The starting design is an antibody Fv directed at a Sel1 repeat family protein from an unclassified Sphingomonas. It sits on a mostly helical, acidic surface.

Target sequence: MHSGDEGLRWLDLGIRYSSGTDDTRIDLVEAHKWFNLAAMSGLDTAQEWRSEIATDMTARQIAQAQKAARAFVAMGARVN

Starting design: VH: QVQLQESGPGLVKPSETLSLTCTVSGYSDIDRLIWNWIRQPFGKGLEWMGYINSDGTTKFNPSLKNRVTISRDTSKNQFSLKLSSVTAADTAVYYCARLGPGRSRQYWGQGTTVTVSS VL: DIQMTQSPSSLSASVGDRVTITCRASQDVYKVVNWYQQKPGKAPKLLIYYNRYLQSGVPSRFSGSGSGTDYTFTISSLQPEDIATYFCQQSVSFPYTFGGGTKLEIK

Backbone model:
């Protein structure tokens, strides 16, 4: 279980949800969650993606995404 | 739409400080985005110099050896670059830009040439 | 710093040709590679982000592929308006770094 590999998978999920590619619906709350997790793994570019999509989000949506990221970590899926 | 324009002296003497300003039009909340400076020596590749983040923190290319300062003035809708102790190696076209990692549209200034010469 | 080594440095091809430009990173960049087009006297324009996704408004003849350290940019059928210099860029870690560019000319 490697945080680098998981971080890249999370970055890919964030990009798919923010762009709507690969038959994935656009969902900025999901995208922000996954960029949060990717950034925590040390991927610098995830911080930029997160900041950029936040400009299209409400404070409530951002709070939802942060809560979802914390919940994901609490379930023991977070490494590093 | 959003437009970026660089301004500043085109000629700077060695050892002096290069100072450029980017004026943003078509967008009024520049403290909500990340703003970058990139340069391109004539006939050469692009070099990322650094950015200023929405919270006012900055990050710089280590290759510039702490010679770089980036700041912003939200009242004028501008952000600025200072590069100290310039040499001929700092001669380049300088761009200001909102890069965004892909999904968001990038905005670049048209570039301004700065020549370092005695 | 991650070095991006781009080849060839210049290329001449005919309208309709398939054009391929490569970029090799000094270490794994995890597909976090962008491709830019720059016309003379103009700022770079983003064409492809995250290795394979087209920026809005970019024609489908442009594509990117690759993984690890080796990345490829392709124009499937060269058009006259594609005369430009093309750059790769990694954005996986700071400092963000660009390839040296490929100047593309039409015969």
């Amino acid at each position: 279980m490697h945080s680098g590999d998981e971080g890249l998978r999370w970055l890919d999920l964030g990009i798919r949800y923010s762009s709507g590619t690969d038959d994935t619906r656009i969902d900025l709350v999901e995208a922000h969650k996954w960029f949060n997790l990717a950034a925590m793994s040390g991927l610098d570019t995830a911080q930029e993606w997160r900041s950029e999509i936040a400009t299209d989000m409400t404070a409530r949506q951002i709070a939802q995404a942060q809560k979802a990221a914390r919940a994901f970590v609490a379930m023991g899926a977070r490494v590093n | 739409q959003v437009q970026l324009q660089e301004s500043g002296p085109g000629l700077v003497k060695p050892s002096e400080t290069l100072s450029l300003t980017c004026t943003v039009s078509g967008y009024s909340d520049i403290d909500r985005l990340i703003w970058n400076w990139i340069r391109q020596p004539f006939g050469k590749g692009l070099e990322w110099m650094g950015y200023i983040n929405s919270d006012g923190t900055t990050k710089f290319n280590p290759s510039l050896k702490n010679r770089v300062t980036i700041s912003r003035d939200t009242s004028k809708n501008q952000f600025s670059l200072k590069l100290s102790s310039v040499t001929a190696a700092d001669t380049a076209v300088y761009y200001c830009a909102r890069l965004g990692p892909g999904r968001s549209r990038q905005y670049w200034g048209q570039g301004t040439t700065v020549t370092v010469s005695s | 710093d991650i070095q991006m080594t781009q080849s060839p440095s210049s290329l001449s091809a005919s309208v309709g040709d398939r054009v391929t430009i490569t970029c090799r990173a000094s270490q794994d960049v995890y597909k976090v590679v962008n491709w830019y087009q720059q016309k003379p006297g103009k700022a770079p324009k983003l064409l492809i982000y995250y290795n394979r996704y087209l920026q809005s408004g970019v024609p489908s003849r442009f594509s990117g592929s690759g993984s690890g350290t080796d990345y490829t940019f392709t124009i499937s059928s060269l058009q006259p308006e594609d005369i430009a210099t093309y750059f790769c860029q990694q954005s996986v870690s700071f400092p963000y770094t660009f390839g040296g560019g490929t100047k593309l000319e039409i015969k």

Every structure and binding outcome here comes from a model, and none has been measured. Heavy and light chain residues carry the prefixes H: and L:, while target residues have none. Numbering is sequential along each chain.

The heavy chain mainly covers E48 to D56, with salt bridges from H:R98 to E52 and H:R103 to D56. CDR-L1 and CDR-L2 lie along L8 to D22, and CDR-L3 meets D44, T45 and E48. Each variant is compared with the parent sequence, the best design up to that point.

We begin with V to F at position L:92, where the CDR-L3 valine only grazes L43, D44 and T45. The variant is predicted to bind better and becomes the parent sequence. The ring packs against L43, probably reaching hydrophobic surface that valine cannot, and a salt bridge appears between H:K59 and D44.

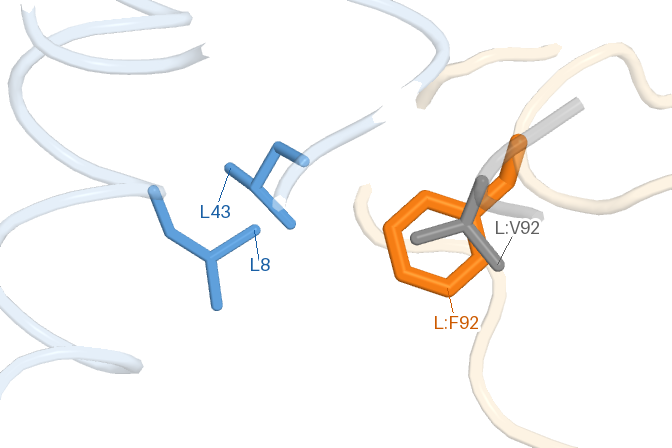
V to F at L:92 near L8 and L43, with the old side chain gray, the new one orange and target residues blue. Throughout, dashed lines are the polar contacts of just the one model drawn; some don't hold up in repeat predictions, and the text doesn't count them.

Next is R to Y at position H:98 in CDR-H3, whose arginine now touches E52 and T55 only lightly. Predicted binding is weaker, so arginine stays. The model cannot place the variant with confidence; positive charge may matter near E52 even without close contact.

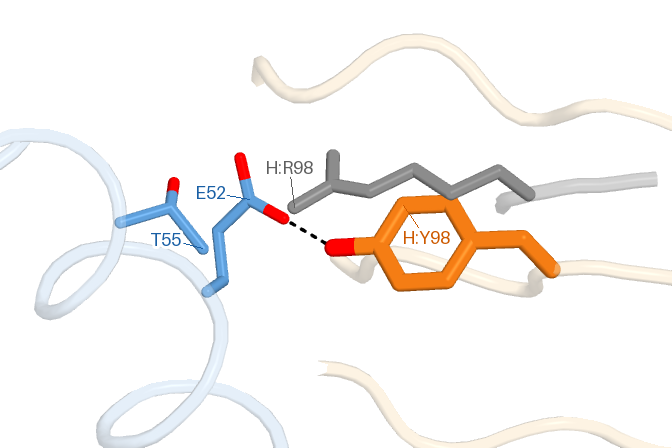
R to Y at H:98, with E52 and T55.

K to R at position H:59 alters the CDR-H2 partner of D44. Predicted binding is about the same, and lysine is kept. Arginine forms the same salt bridge, suggesting that either positive side chain serves.

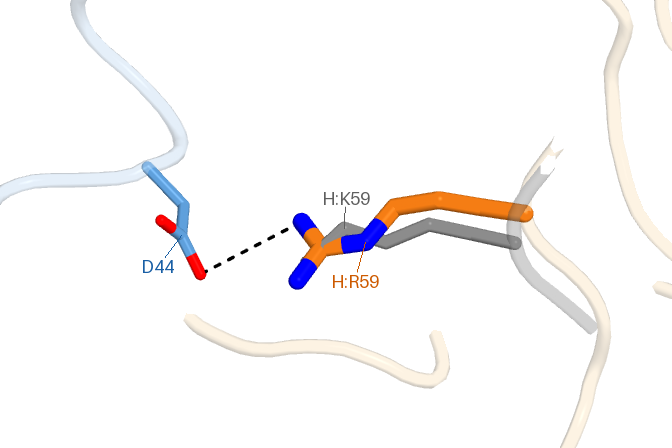
K to R at H:59, with D44.

Y to V at position L:96 replaces a CDR-L3 tyrosine that packs on E48 and hydrogen-bonds to it. This variant is far less likely to bind, by the model, and is dropped. No reliable pose emerges, plausibly because valine supplies neither the ring nor the hydroxyl.

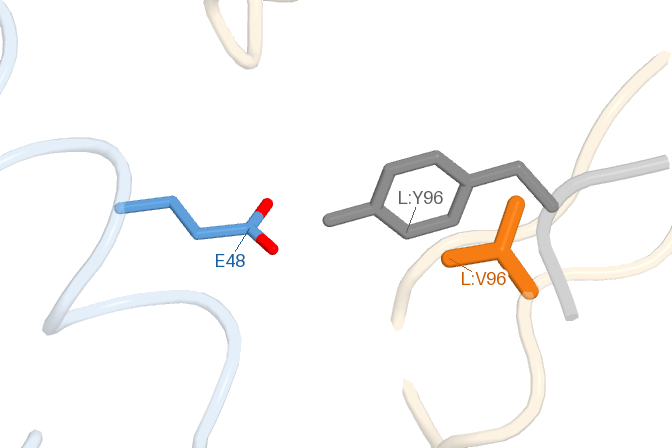
Y to V at L:96, with E48.

The next variant pairs Y to L at position L:50 with Y to F at position L:96. The first tyrosine, in CDR-L2, hydrogen-bonds to D12 and packs on D12 and I15; the second holds E48. The pair is predicted to bind far worse and is discarded. Its placement is uncertain. Two hydroxyls that served carboxylates are gone, but their effects cannot be separated here.

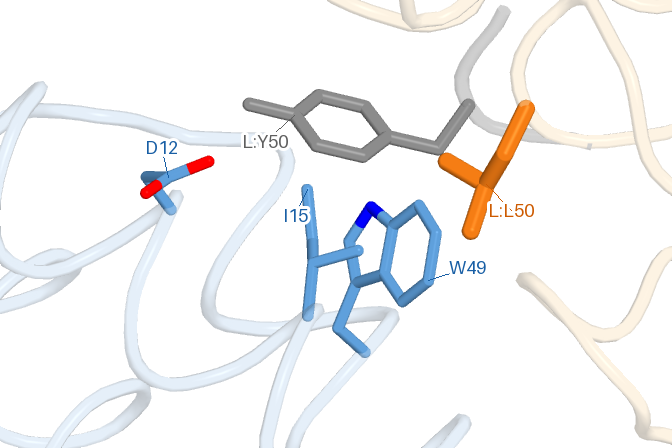
Y to L at L:50, with D12, I15 and W49.

F to A at position L:94 removes a CDR-L3 ring that rests against D44. The result is superior by the score and is carried forward. Alanine makes no lasting contact, while H:I34 gains packing and a backbone hydrogen bond with E52. Perhaps the ring was a poor neighbor for aspartate, and removing it lets the interface settle.

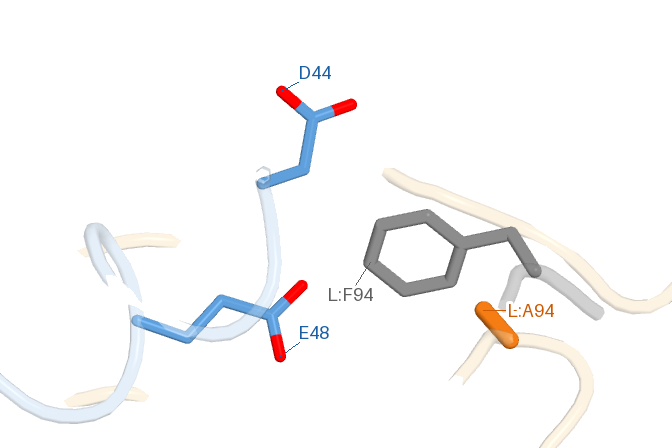
F to A at L:94, with D44 and E48.

In CDR-H3, G to K at position H:100 adds a side chain where glycine scarcely reaches E52. Predicted binding is stronger, and lysine joins the parent sequence. It forms a salt bridge with D56, packs on E52, and hydrogen-bonds to T55 and the E52 backbone. A long, positive side chain seems well matched to this acidic helix.

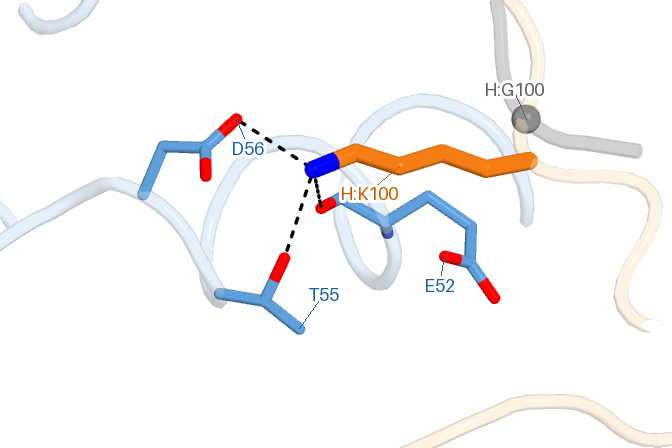
G to K at H:100, with E52, T55 and D56.

Now take R to I at position H:103 with F to R at position L:92. The CDR-H3 arginine lies against S19 and I26, and the phenylalanine against L8 and L43. The model predicts far worse binding, so neither is kept. There is no trustworthy pose to inspect. Putting a charge between two leucines could be costly, though either mutation may be responsible.

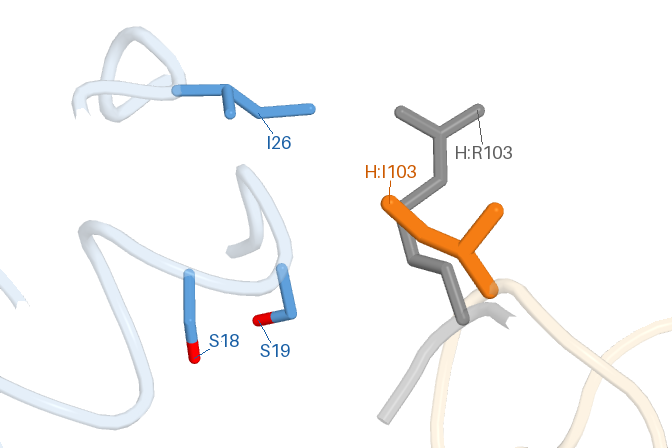
R to I at H:103, with S18, S19 and I26.

S to V at position H:54 changes a CDR-H2 serine that just brushes S51. The variant is far inferior by the score and is set aside. Valine packs on S51, E52 and T55, but the pose shifts, costing the H:K59 salt bridge and both H:K100 hydrogen bonds. The branched side chain may be wedging the partners out of register.

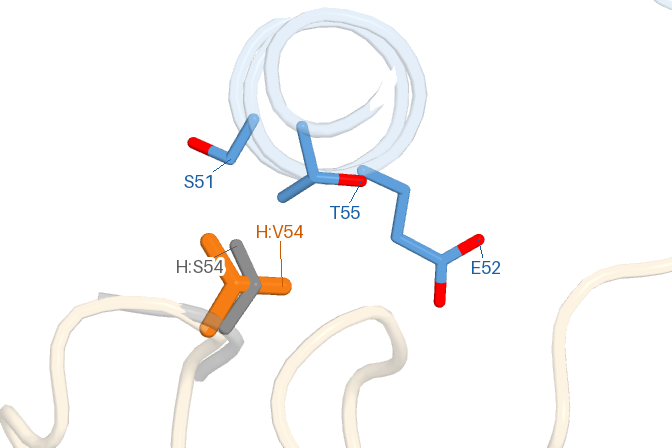
S to V at H:54, with S51, E52 and T55 and the old binder laid onto the new pose.

Consider I to S at position H:34 with K to F at position H:100. The CDR-H1 isoleucine packs on E48 and E52, and the lysine engages E52, T55 and D56. Predicted binding is much weaker, and the parent sequence stands. Serine hardly reaches E48, while phenylalanine packs on E48, W49 and E52 without lysine's polar bonds. Lost packing and lost charge may both contribute.

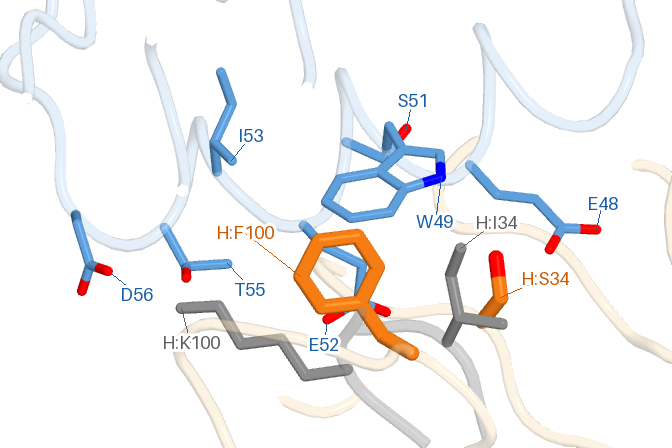
I to S at H:34 and K to F at H:100, with E48, W49, S51, E52, I53, T55 and D56.

R to S at position H:103 comes with V to L at position L:33. The arginine packs on S19 and I26; the CDR-L1 valine has no regular target contact. The variant is about as likely to bind, by the model, and is not adopted. Neither new residue holds the target, but the pose shifts, with H:K100 pairing with E52 and H:R105 with D56. These bridges may offset the lost contacts, so H:R103 appears replaceable in this setting.

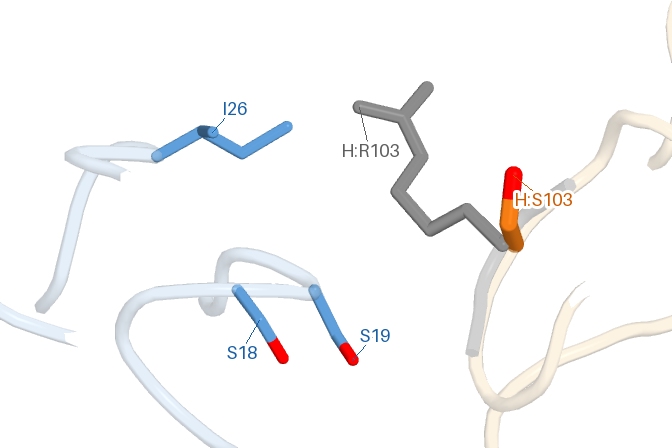
R to S at H:103, with S18, S19 and I26.

Next come S to P at position H:54 and V to N at position L:32, whose old residues skim S51 and, from CDR-L1, L11. Together they are predicted to bind better, and both enter the parent sequence. Proline still only skims S51, asparagine lightly touches L11 and T45, and several hydrogen bonds disappear elsewhere. The contacts do not explain the gain or which mutation provides it.

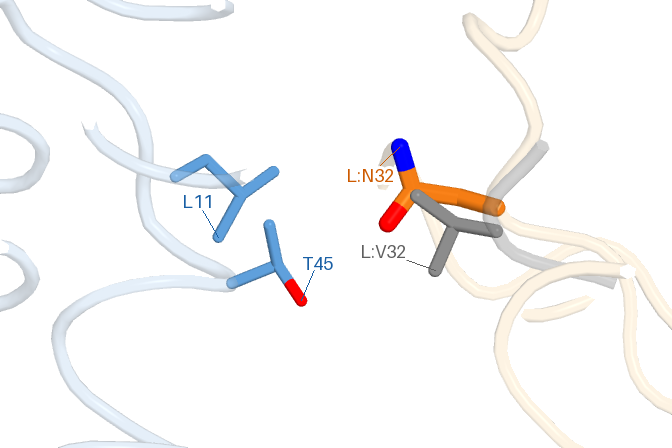
V to N at L:32, with L11 and T45.

Y to D at position L:30 is combined with Y to W at position L:96. The CDR-L1 tyrosine packs on L8, and the other hydrogen-bonds to E48. By the model, the variant is far less likely to bind, and it is dropped. Both replacements keep their packing partners, but the hydrogen bond is lost and H:K59 trades D44 for E48. That disruption may be the cost, as may a new negative charge beside a leucine.

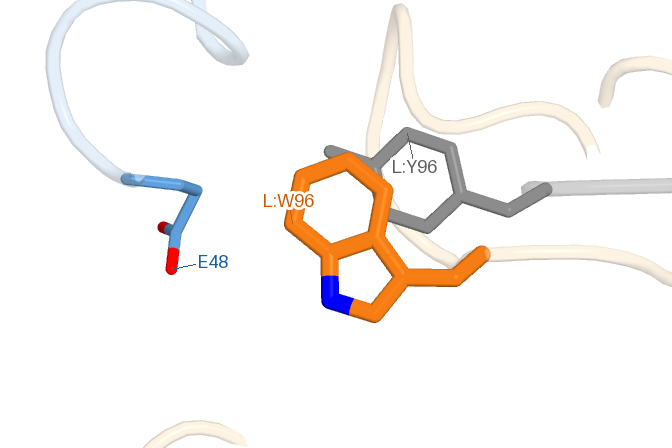
Y to W at L:96, with E48.

Y to F at position L:30 removes just the hydroxyl from the ring on L8. Predicted binding is essentially unchanged, and tyrosine remains. Phenylalanine packs on L8 too, so the ring appears to do the work.

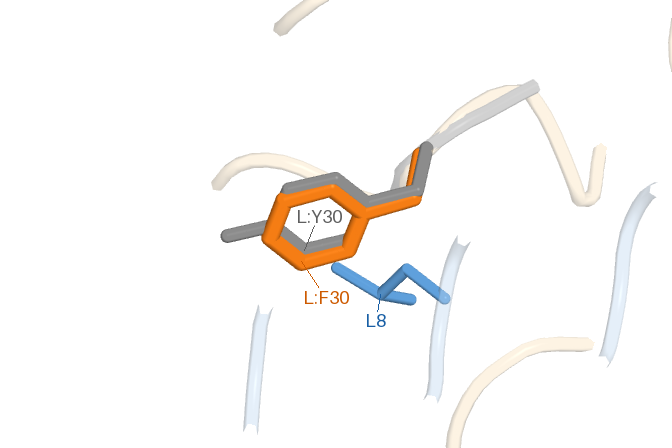
Y to F at L:30, with L8.

The same mutation, Y to F, is now made alone at position L:96, the hydrogen-bond partner of E48. It is predicted to bind worse and is not retained. Phenylalanine loses the bond and makes only glancing contact with E48. This hydroxyl seems to matter, consistent with the losses in every other variant that replaced it.

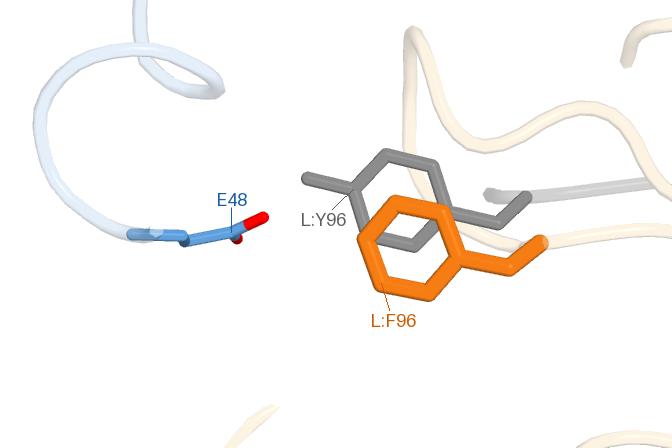
Y to F at L:96, with E48.

I to P at position H:34 accompanies Y to K at position L:53. The isoleucine packs on E48 and E52 and bonds to E52 through its backbone; the CDR-L2 tyrosine covers I15, S19 and T21. The pair is far inferior by the score and is discarded. The model finds no dependable pose. Proline lacks a backbone NH and could distort CDR-H1, but the lysine may also contribute.

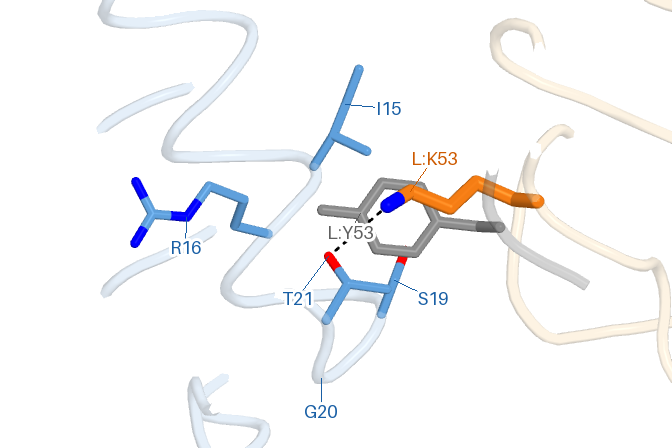
Y to K at L:53, with I15, R16, S19, G20 and T21.

N to Q at position L:32 lengthens a side chain in light contact with L11 and T45. Predicted binding is weaker, so asparagine stays. Glutamine hydrogen-bonds to T45, but L:S91 loses its backbone bond to that residue and L:F92 leaves L43. The extra length probably displaces these neighbors.

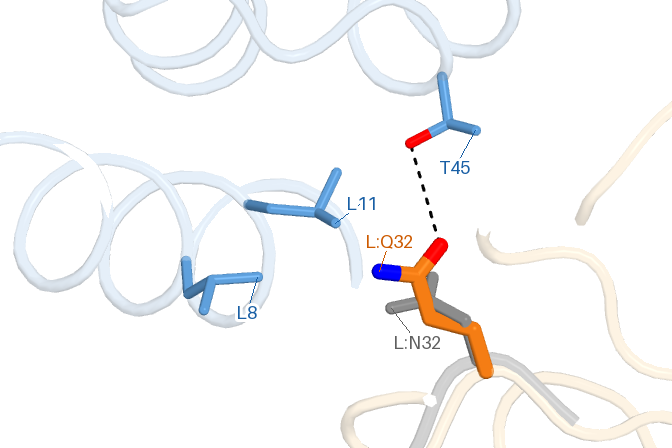
N to Q at L:32, with L8, L11 and T45.

Y to F at position L:49 is made with Y to T at position L:53. The first, a framework tyrosine, hydrogen-bonds to S19 and packs on S19 and W49; the second covers I15, S19 and T21. This variant is more likely to bind, by the model, and both mutations are kept. Phenylalanine preserves the packing, threonine hydrogen-bonds to T21, and H:K100 moves from D56 to E48 and T45. The new polar contacts may explain the gain, though neither mutation can be credited alone.

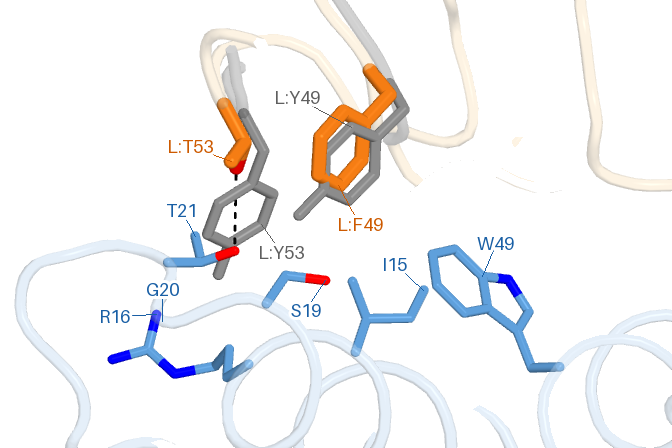
Y to F at L:49 and Y to T at L:53, with I15, R16, S19, G20, T21 and W49.

That variant is the best overall, predicted to bind far better than the starting design and with a confidently modelled interface. Its new residues are H:P54, H:K100, L:N32, L:F49, L:T53, L:F92 and L:A94.

Final design: VH: QVQLQESGPGLVKPSETLSLTCTVSGYSDIDRLIWNWIRQPFGKGLEWMGYINPDGTTKFNPSLKNRVTISRDTSKNQFSLKLSSVTAADTAVYYCARLKPGRSRQYWGQGTTVTVSS VL: DIQMTQSPSSLSASVGDRVTITCRASQDVYKNVNWYQQKPGKAPKLLIFYNRTLQSGVPSRFSGSGSGTDYTFTISSLQPEDIATYFCQQSFSAPYTFGGGTKLEIK

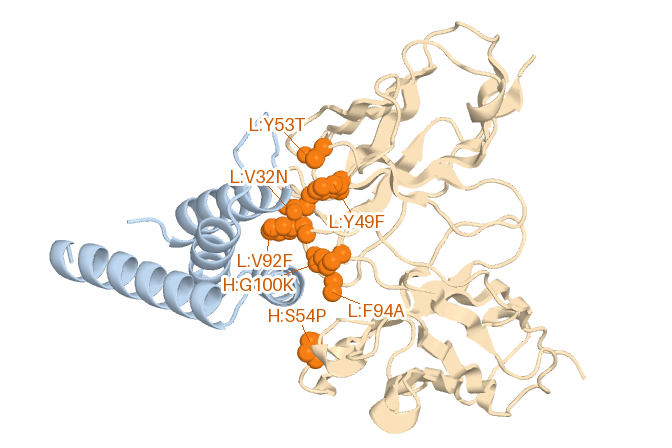
The final complex, with the target pale blue, the binder pale orange and side chains that differ from the start as orange spheres.

For this target, the predictions favor positive charges and hydrogen-bond donors facing the acidic residues. E48 is central, held by L:Y96, H:Y51 and H:K100, with H:I34 packed alongside. Arginine at H:98 serves E52, and lysine or arginine at H:59 serves D44. L:Y50 and L:R52 meet D12 and D22, although neither was changed alone. Hydrophobic spots suit rings: phenylalanine at L:92 for L8 and L43, and tyrosine or phenylalanine at L:30 for L8. The pairing of L:F49 against W49 with L:T53 at T21 is also favored, as is a small residue at L:94.

The predictions argue against replacing L:Y96, putting tyrosine at H:98, or crowding the interface with valine at H:54 or glutamine at L:32. Those last two show that a new contact can come at the expense of established ones.